User: The site on the ribonuclease VapC mixes exposed leucines with arginines and aspartates, so an antibody has to cover greasy surface while accommodating the charges beside it. How does this Fv approach that problem?

Target: MSVLVDTSVWVDHFRRPLPALIQLLRSDNVLTHPLVMLELACGTPPEPRARTLGDLALLRQTRLAMPGEVADWIERERLYGRGCGAVDCSLLASVLLTASTRLWTRDRRLAELAEQFGVHYVPPDLP

Starting Fv: VH: EVQLVQSGAEVKKPGSSVKVSCKASGGSFRFSLNSWVRQAPGQGLEWMGVILTINGITNYAQKFQGRVTITADESTSTAYMELSSLRSEDTAVYYCAREAIFFKEEYSWGQGTLVTVSS VL: NFMLTQPHSVSESPGKTVTISCTRSSGSIGGGALQWYQQRPGSAPTTVIYENSKRPSGVPDRFSGSIDSSSNSASLTISGLKTEDEADYYCQSDDLFTLTYVFGGGTKLTVL

Modelled complex:
Amino acid sequence: MSVLVDTSVWVDHFRRPLPALIQLLRSDNVLTHPLVMLELACGTPPEPRARTLGDLALLRQTRLAMPGEVADWIERERLYGRGCGAVDCSLLASVLLTASTRLWTRDRRLAELAEQFGVHYVPPDLP
Amino acid sequence: EVQLVQSGAEVKKPGSSVKVSCKASGGSFRFSLNSWVRQAPGQGLEWMGVILTINGITNYAQKFQGRVTITADESTSTAYMELSSLRSEDTAVYYCAREAIFFKEEYSWGQGTLVTVSS
Amino acid sequence: NFMLTQPHSVSESPGKTVTISCTRSSGSIGGGALQWYQQRPGSAPTTVIYENSKRPSGVPDRFSGSIDSSSNSASLTISGLKTEDEADYYCQSDDLFTLTYVFGGGTKLTVL
Repeated sequence: MSVLVDTSVWVDHFRRPLPALIQLLRSDNVLTHPLVMLELACGTPPEPRARTLGDLALLRQTRLAMPGEVADWIERERLYGRGCGAVDCSLLASVLLTASTRLWTRDRRLAELAEQFGVHYVPPDLP
Repeated sequence: EVQLVQSGAEVKKPGSSVKVSCKASGGSFRFSLNSWVRQAPGQGLEWMGVILTINGITNYAQKFQGRVTITADESTSTAYMELSSLRSEDTAVYYCAREAIFFKEEYSWGQGTLVTVSS
Repeated sequence: NFMLTQPHSVSESPGKTVTISCTRSSGSIGGGALQWYQQRPGSAPTTVIYENSKRPSGVPDRFSGSIDSSSNSASLTISGLKTEDEADYYCQSDDLFTLTYVFGGGTKLTVL
């Protein structure tokens, strides 16, 4: 089982290391996505930025739902007008394309959608 | 502290192959970038390639593409570099170097392995 | 595909301060993490600076590293020079997006 870790969780981890994320990293179960990388690049990741972003670039990626596929999926599942943006939908659609993969997010709306599609990751409470 | 111990010196004939080992101790081998760097007599450091140990992804310097193979064995915490079709200009000290990703560990170097290619 | 250029040699007297430069030919110096290695004659390299400015444990604080985006370069600064600092020094940068490492040509430091 692999986990796509969204931007909100990475930001939390950079402020205070998350034991559940450390465990997933050590077992090679963390996936990334170009849009997560892009959002992190727009922020202030830990210095040196090149190392932080470079380390993330070594992670395996989900399958990538292309914009047209995401748009078709939004229409089919009637996801429009529910407060989730293009990035959120792209991440969730990409997780749904990727076998045995769940989505870890701090965004309540995205977490609710991920749960609706059966792919929400709830981290264990680790010491 | 991670320590890297390399295999002993070798004397090889032109056209043969050499395989140098690099055993890590005292840290996590699994989540590392293991590079191979060589130094010909009187010359600077020349990067040969790297392996990401968790998944085995490699990249090689263009100069060595097709002659070098870098591998890793997690069960023994050992990386290997094999250089084929040896020439006299491949005479050098071969170093392994390790850096961790995500976990802010220090960069480490092996002691070096002299490979002499002579007829 | 970039190069790192170092002066071939530098020299300075014991007790003084020396700075060794490392200039990147294309792309930003901040586009990779920058390391400095010390190599004494007959010995393996050792790391004196990693990730632009961090010192490994056991490296004295008279060694410092920095990068400068305006000159597109890195600097290794050694204050309070000692005769034991006489060595070759190499900068190295990476591009983890392409899994590529680049070494500078090395600088021979002489302590006169």

Advisor: All structures and outcomes here are computed predictions, and none comes from an assay. HC and LC mark the binder's heavy and light chains, numbered sequentially rather than by an antibody scheme.

At the start, HC Phe102 lies against a patch that includes target Leu25, Leu56 and Leu59. HC Leu52, HC Ile101 and LC Leu99 gather around target Leu58, while LC Phe97 covers target Leu53 and its neighbours. HC Glu99 and LC Glu51 form salt bridges with target Arg51.

User: What happens with LC Phe97 to Ile?

Advisor: This change is predicted to be very damaging, so the starting design stays. The ring in CDR-L3 spreads across target Met37, Leu53, Gly54 and Ala57, whereas the mutant cannot be placed reliably on the target. A smaller, branched side chain probably cannot cover the same surface.

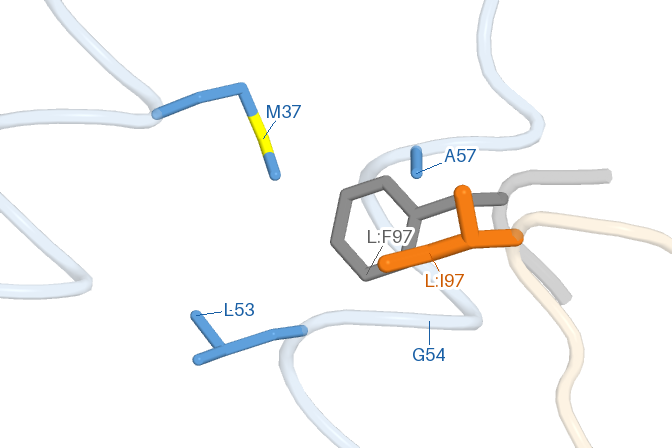
LC Phe97 to Ile beside target Met37, Leu53, Gly54 and Ala57, with the old side chain gray, the new one orange and target residues blue. Here and below, any dashes link polar atoms that lie close in one sampled model; some don't hold up in repeat predictions, and the text doesn't count them.

User: And LC Gly32 to Ile?

Advisor: The modelled interaction gets much weaker, and glycine is retained. This CDR-L1 residue only grazes target Ala50, and with isoleucine the binding arrangement becomes uncertain. There may be no room for the side chain, or the loop may need glycine's backbone freedom.

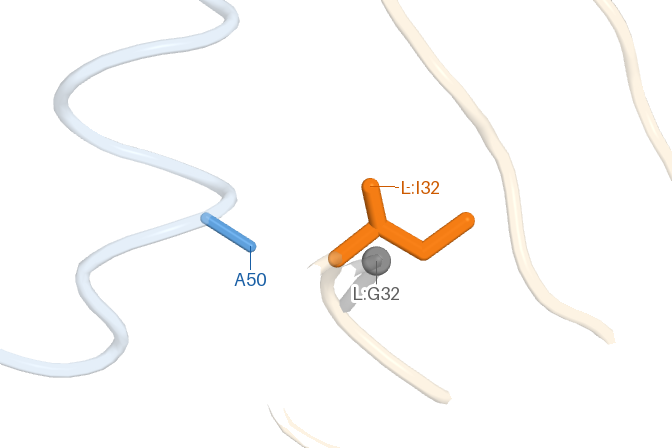
LC Gly32 to Ile near target Ala50, with the mutant overlaid on the earlier design's pose.

User: What does HC Ser28 to Asp do?

Advisor: It is predicted to be advantageous, and this mutant becomes the best design so far. The serine in CDR-H1 has no lasting contact with the target, but aspartate forms a salt bridge with target Arg26. Giving that positive side chain a negative partner plausibly explains the gain.

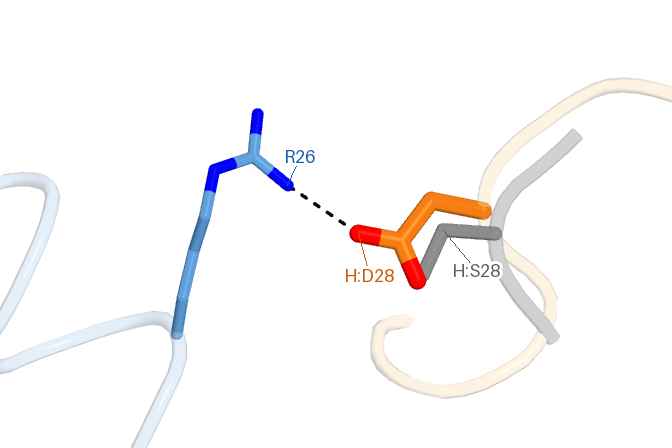
HC Ser28 to Asp, shown with target Arg26.

User: How about HC Ala100 to Leu?

Advisor: It is predicted to be tolerated, without a gain, so alanine stays. Either residue at this CDR-H3 position hydrogen-bonds to target Arg51 through its backbone, which may be why the side chain matters little. Elsewhere, HC Phe103 stops resting against target Arg26, as does LC Glu51 against target Arg51, at no evident cost.

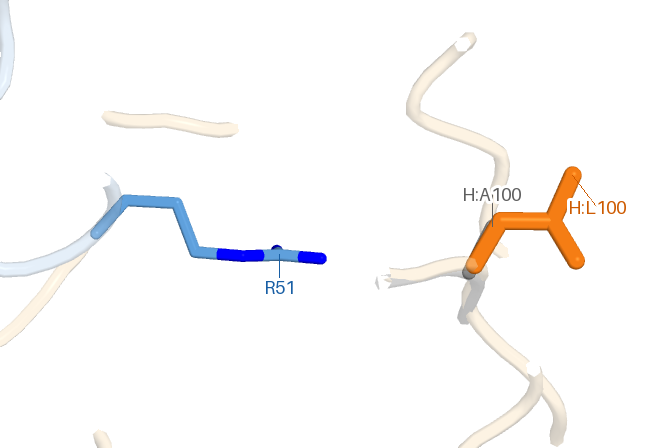
HC Ala100 to Leu, shown with target Arg51.

User: What follows from LC Leu99 to His?

Advisor: The mutant is predicted to bind far more weakly and is set aside. The CDR-L3 leucine makes a nonpolar contact with target Leu58, and no dependable arrangement emerges with histidine. A polar ring is probably a poor replacement at this greasy spot.

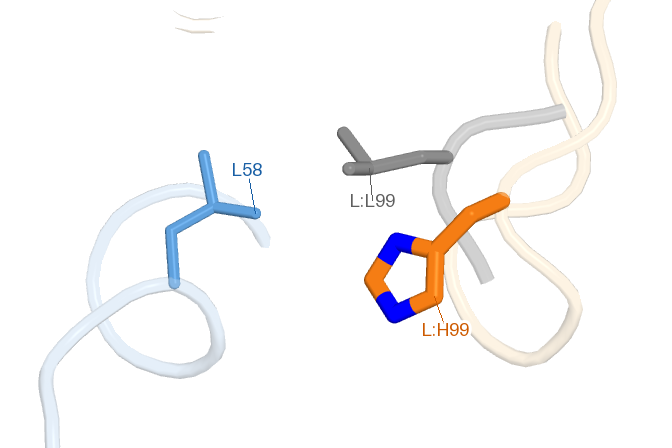
LC Leu99 to His near target Leu58, with the mutant overlaid on the earlier design's pose.

User: And HC Asn55 to Arg?

Advisor: The modelled interaction gets stronger, and the change is carried forward. Asparagine in CDR-H2 only brushes target Leu58. The longer arginine forms a salt bridge with target Asp28 and lies along target Arg60, while HC Phe31 also gains contact with target Asp28. These additions apparently outweigh both the nearby positive charge of target Arg60 and the loss of the bridge from HC Asp28 to target Arg26.

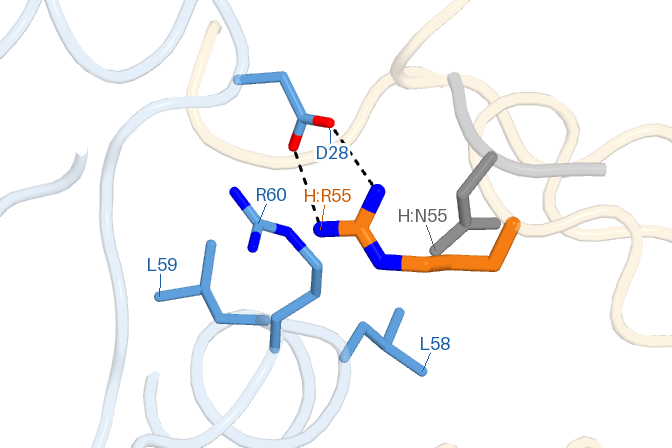
HC Asn55 to Arg among target Asp28, Leu58, Leu59 and Arg60.

User: What about HC Phe102 to Gly?

Advisor: That is predicted to be very harmful, so phenylalanine stays. Its ring in CDR-H3 sits against target Leu25, Asp55, Leu56 and Leu59. Glycine keeps the backbone hydrogen bond to target Asp55 but gives up all that packing, and HC Arg30 loses its hydrogen bond to the backbone of target Arg26. Burying the leucine patch seems to be a major part of this residue's contribution.

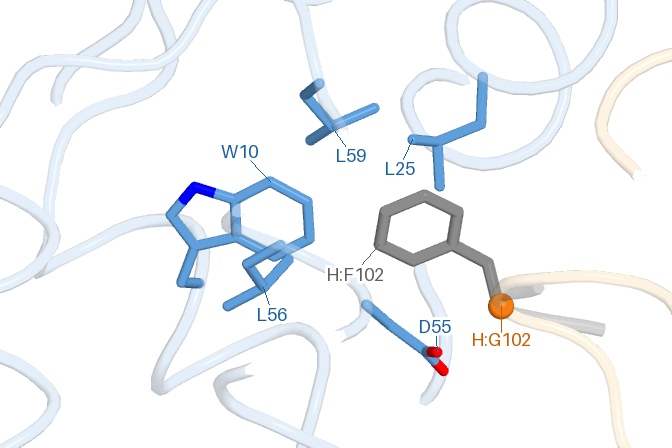
HC Phe102 to Gly among target Trp10, Leu25, Asp55, Leu56 and Leu59.

User: How does HC Lys104 to His fare?

Advisor: Predicted binding is about the same, and lysine remains. Both side chains at this CDR-H3 position only skim target Arg51 and Asp55, so there is probably little interaction to gain or lose.

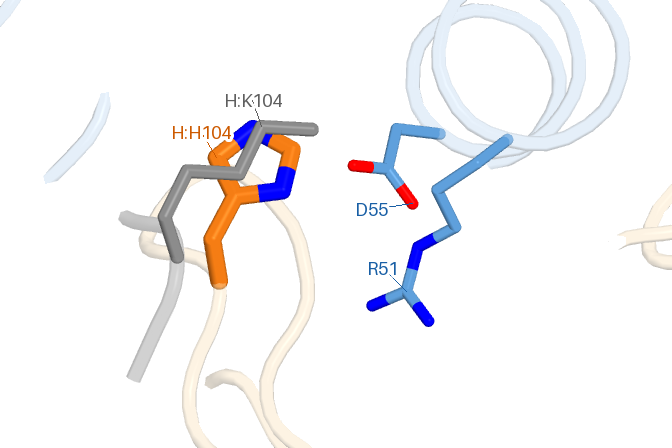
HC Lys104 to His near target Arg51 and Asp55.

User: What happens with HC Phe31 to Leu together with HC Tyr107 to Ile?

Advisor: This mutant is predicted to bind more tightly, and both changes enter the best design so far. In CDR-H1, phenylalanine touches target Leu25 and Asp28, whereas leucine touches target Leu25 and Arg26. In CDR-H3, HC Tyr107 hydrogen-bonds to target Arg51 in the starting design but has no persistent contact by this stage, and isoleucine has none either.

Elsewhere, HC Asp28 regains its bridge to target Arg26, HC Ile54 meets that same arginine, and LC Leu96 reaches target Leu58. Packing is lost between HC Phe103 and target Arg26, and between LC Glu51 and target Arg51. The smaller leucine may let the loops settle around target Arg26, but the changes arrive together, so neither can take the credit.

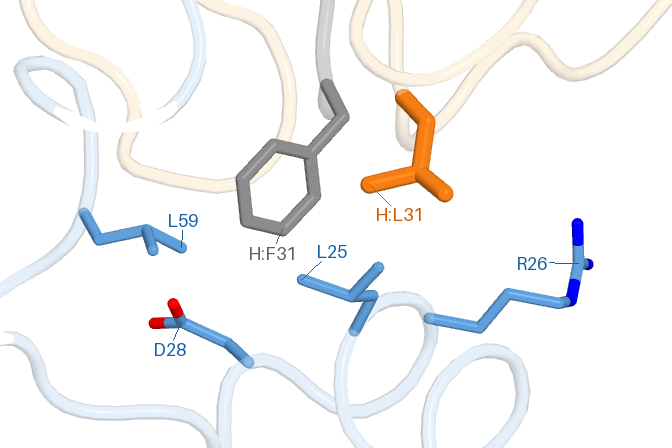
HC Phe31 to Leu among target Leu25, Arg26, Asp28 and Leu59.

User: And LC Ala33 to Val?

Advisor: It is predicted to be harmless but no better, and is not adopted. Alanine in CDR-L1 hardly reaches target Pro48, Ala50 and Arg51, while valine rests against the latter two. HC Glu99 also gains packing with target Arg51. However, LC Leu96 loses target Leu58 and LC Phe97 loses target Met37, so the gains and losses may cancel.

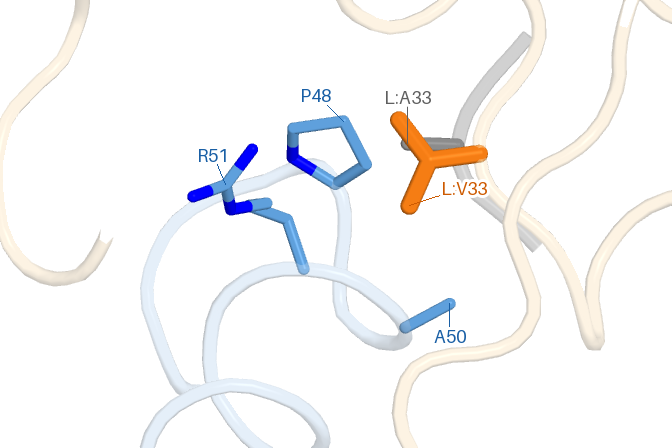
LC Ala33 to Val near target Pro48, Ala50 and Arg51.

User: What does HC Ile57 to Leu do?

Advisor: The modelled interaction is essentially unchanged, so isoleucine stays. Neither isomer holds a contact with the target from this CDR-H2 position, which fits the lack of effect.

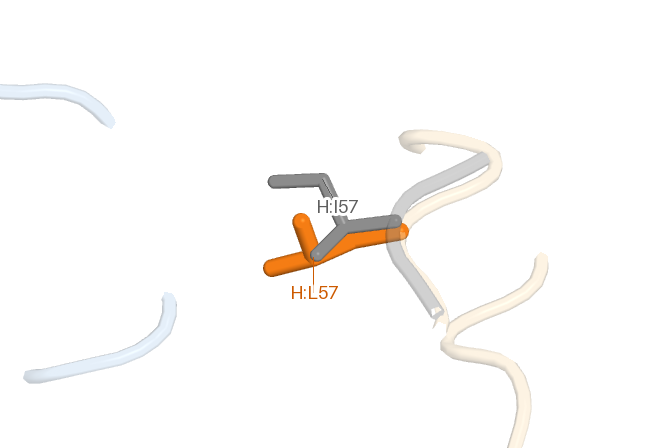
HC Ile57 to Leu, with no target residue close enough to draw.

User: How about LC Thr98 to Ile?

Advisor: The change is predicted to be neutral and is not kept. Although this CDR-L3 position adjoins LC Phe97, neither threonine nor isoleucine engages the target consistently. LC Leu96 loses contact with target Leu58, with no apparent penalty.

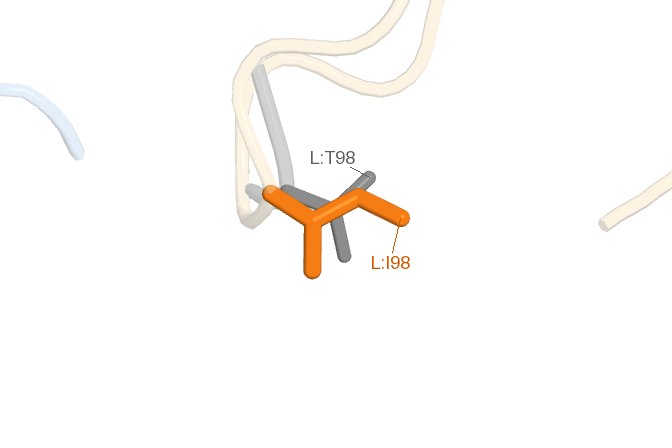
LC Thr98 to Ile, with no target residue near enough to show.

User: And LC Tyr101 to Phe?

Advisor: This mutant is predicted to bind about as tightly as the best design so far, which keeps its tyrosine. Neither ring in CDR-L3 has a stable target contact, so the hydroxyl appears to add little.

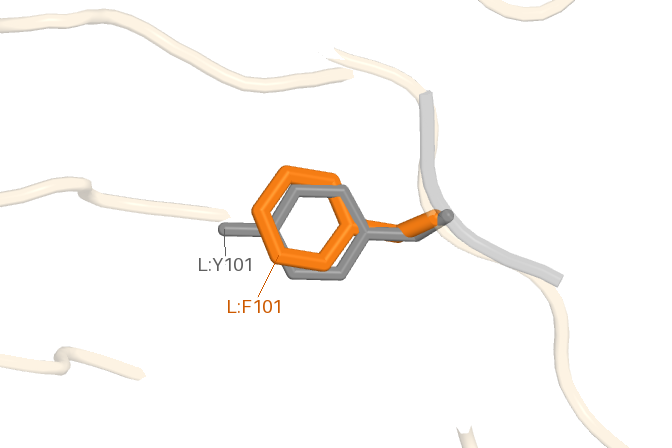
LC Tyr101 to Phe, with no target residue within drawing range.

User: What comes of LC Gly30 to Ser?

Advisor: It is predicted to be tolerated, with no advantage, and glycine remains. Both residues in CDR-L1 make only glancing contact with target Ala50, and LC Leu96 again slips off target Leu58. There seems to be room for a small side chain here, but little for it to do.

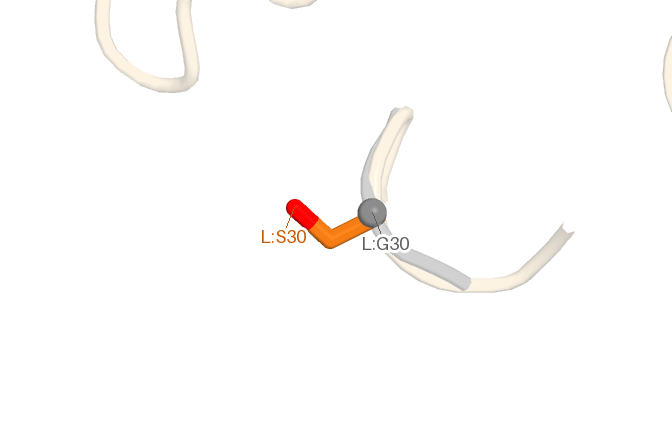
LC Gly30 to Ser near target Ala50.

User: What about HC Phe102 to Arg?

Advisor: The mutant is predicted to bind more weakly and is dropped. Arginine forms a salt bridge with target Asp28, hydrogen-bonds to the backbone of target Leu25 and still touches target Leu59. It gives up the ring's packing against target Leu25, Asp55 and Leu56, along with the backbone bond to target Asp55.

Nearby, target Arg26 loses HC Asp28 and HC Ile54 but gains HC Phe103, and LC Leu99 replaces LC Leu96 against target Leu58. As with glycine, the likely problem is poorer cover of the leucine patch, which the new polar contacts do not repay.

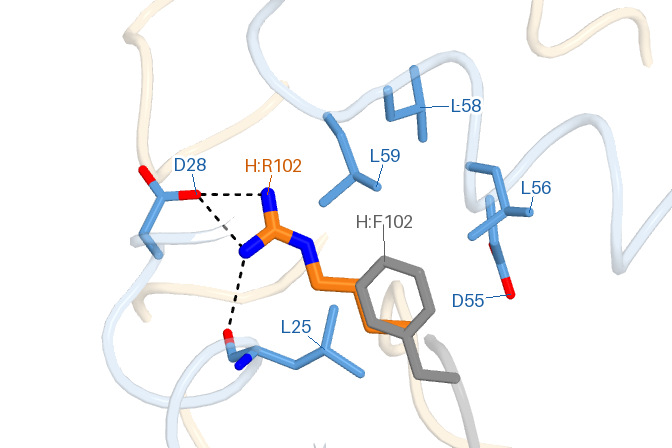
HC Phe102 to Arg among target Leu25, Asp28, Asp55, Leu56, Leu58 and Leu59.

User: How does HC Asp28 to Thr fare?

Advisor: The modelled interaction gets weaker, so aspartate stays. Threonine loses the salt bridge to target Arg26 and finds no regular partner. HC Ile54 also parts from that arginine, and LC Leu96 from target Leu58. Since both serine and threonine do less well than aspartate here, the negative charge is probably what counts.

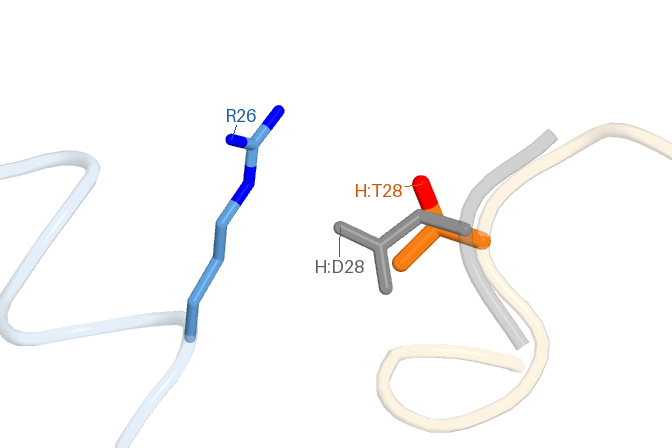
HC Asp28 to Thr, shown with target Arg26.

User: And HC Leu52 to Asn?

Advisor: It is predicted to be severely damaging, and leucine is retained. The CDR-H2 leucine nestles against target Leu58, which asparagine scarcely reaches. HC Ile54 also loses target Arg26, and new contacts from HC Ile101 to target Asp55 and from LC Leu99 to target Leu58 do not compensate. A polar amide is likely a poor partner for the target's leucine, despite being similar in size.

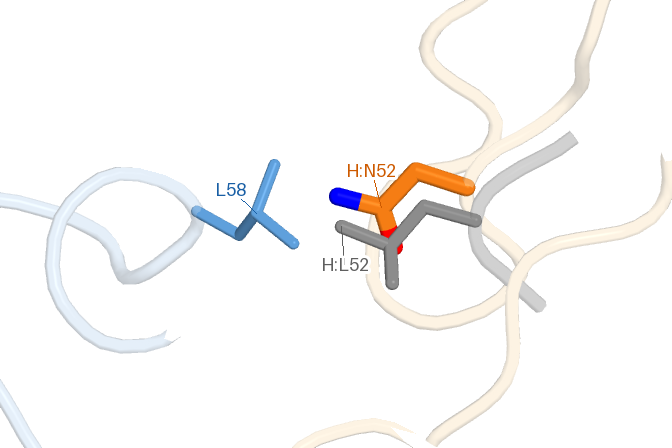
HC Leu52 to Asn, shown with target Leu58.

User: Which design comes out best overall?

Advisor: It is the one combining HC Ser28 to Asp, HC Phe31 to Leu, HC Asn55 to Arg and HC Tyr107 to Ile, with the LC unchanged. It is predicted to bind much more tightly than the start, and its interface is modelled with confidence.

Final Fv: VH: EVQLVQSGAEVKKPGSSVKVSCKASGGDFRLSLNSWVRQAPGQGLEWMGVILTIRGITNYAQKFQGRVTITADESTSTAYMELSSLRSEDTAVYYCAREAIFFKEEISWGQGTLVTVSS VL: NFMLTQPHSVSESPGKTVTISCTRSSGSIGGGALQWYQQRPGSAPTTVIYENSKRPSGVPDRFSGSIDSSSNSASLTISGLKTEDEADYYCQSDDLFTLTYVFGGGTKLTVL

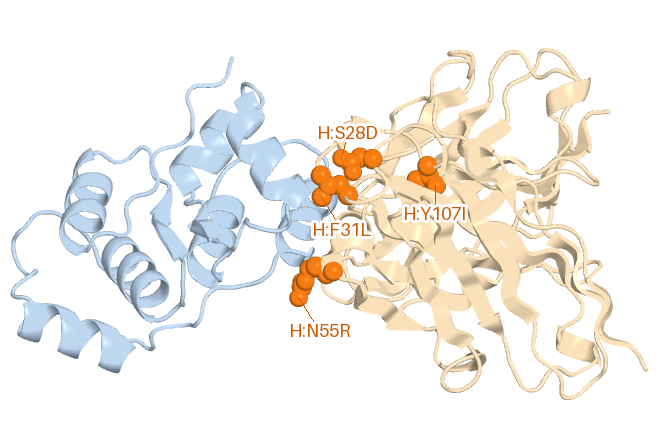
The whole final complex, with the target pale blue, the binder pale orange and side chains that differ from the start as orange spheres.

User: What does this target want from a binder?

Advisor: The predictions favor a nonpolar centre. That means aromatic rings at HC 102, over target Leu25, Leu56 and Leu59, and at LC 97, over target Met37, Leu53, Gly54 and Ala57. Target Leu58 suits aliphatic partners, notably HC Leu52, joined by HC Leu33, HC Ile101 and LC Leu96. HC Leu31 fits against target Leu25 and Arg26, though its benefit is seen only together with HC Ile107.

Around that centre, they favor well-placed charged residues. HC Asp28 pairs with target Arg26, and HC Glu99 with target Arg51. Arginine is preferred to asparagine at HC 55, perhaps for its reach: in the final model it hydrogen-bonds to the backbone of target Leu58 and lies along target Arg60, without the earlier bridge to target Asp28.

They disfavor giving up either central ring, putting polar residues in place of HC Leu52 or LC Leu99, removing the charge of HC Asp28, and adding bulk at LC Gly32. Modest changes at positions with little target contact mostly leave predicted binding where it is.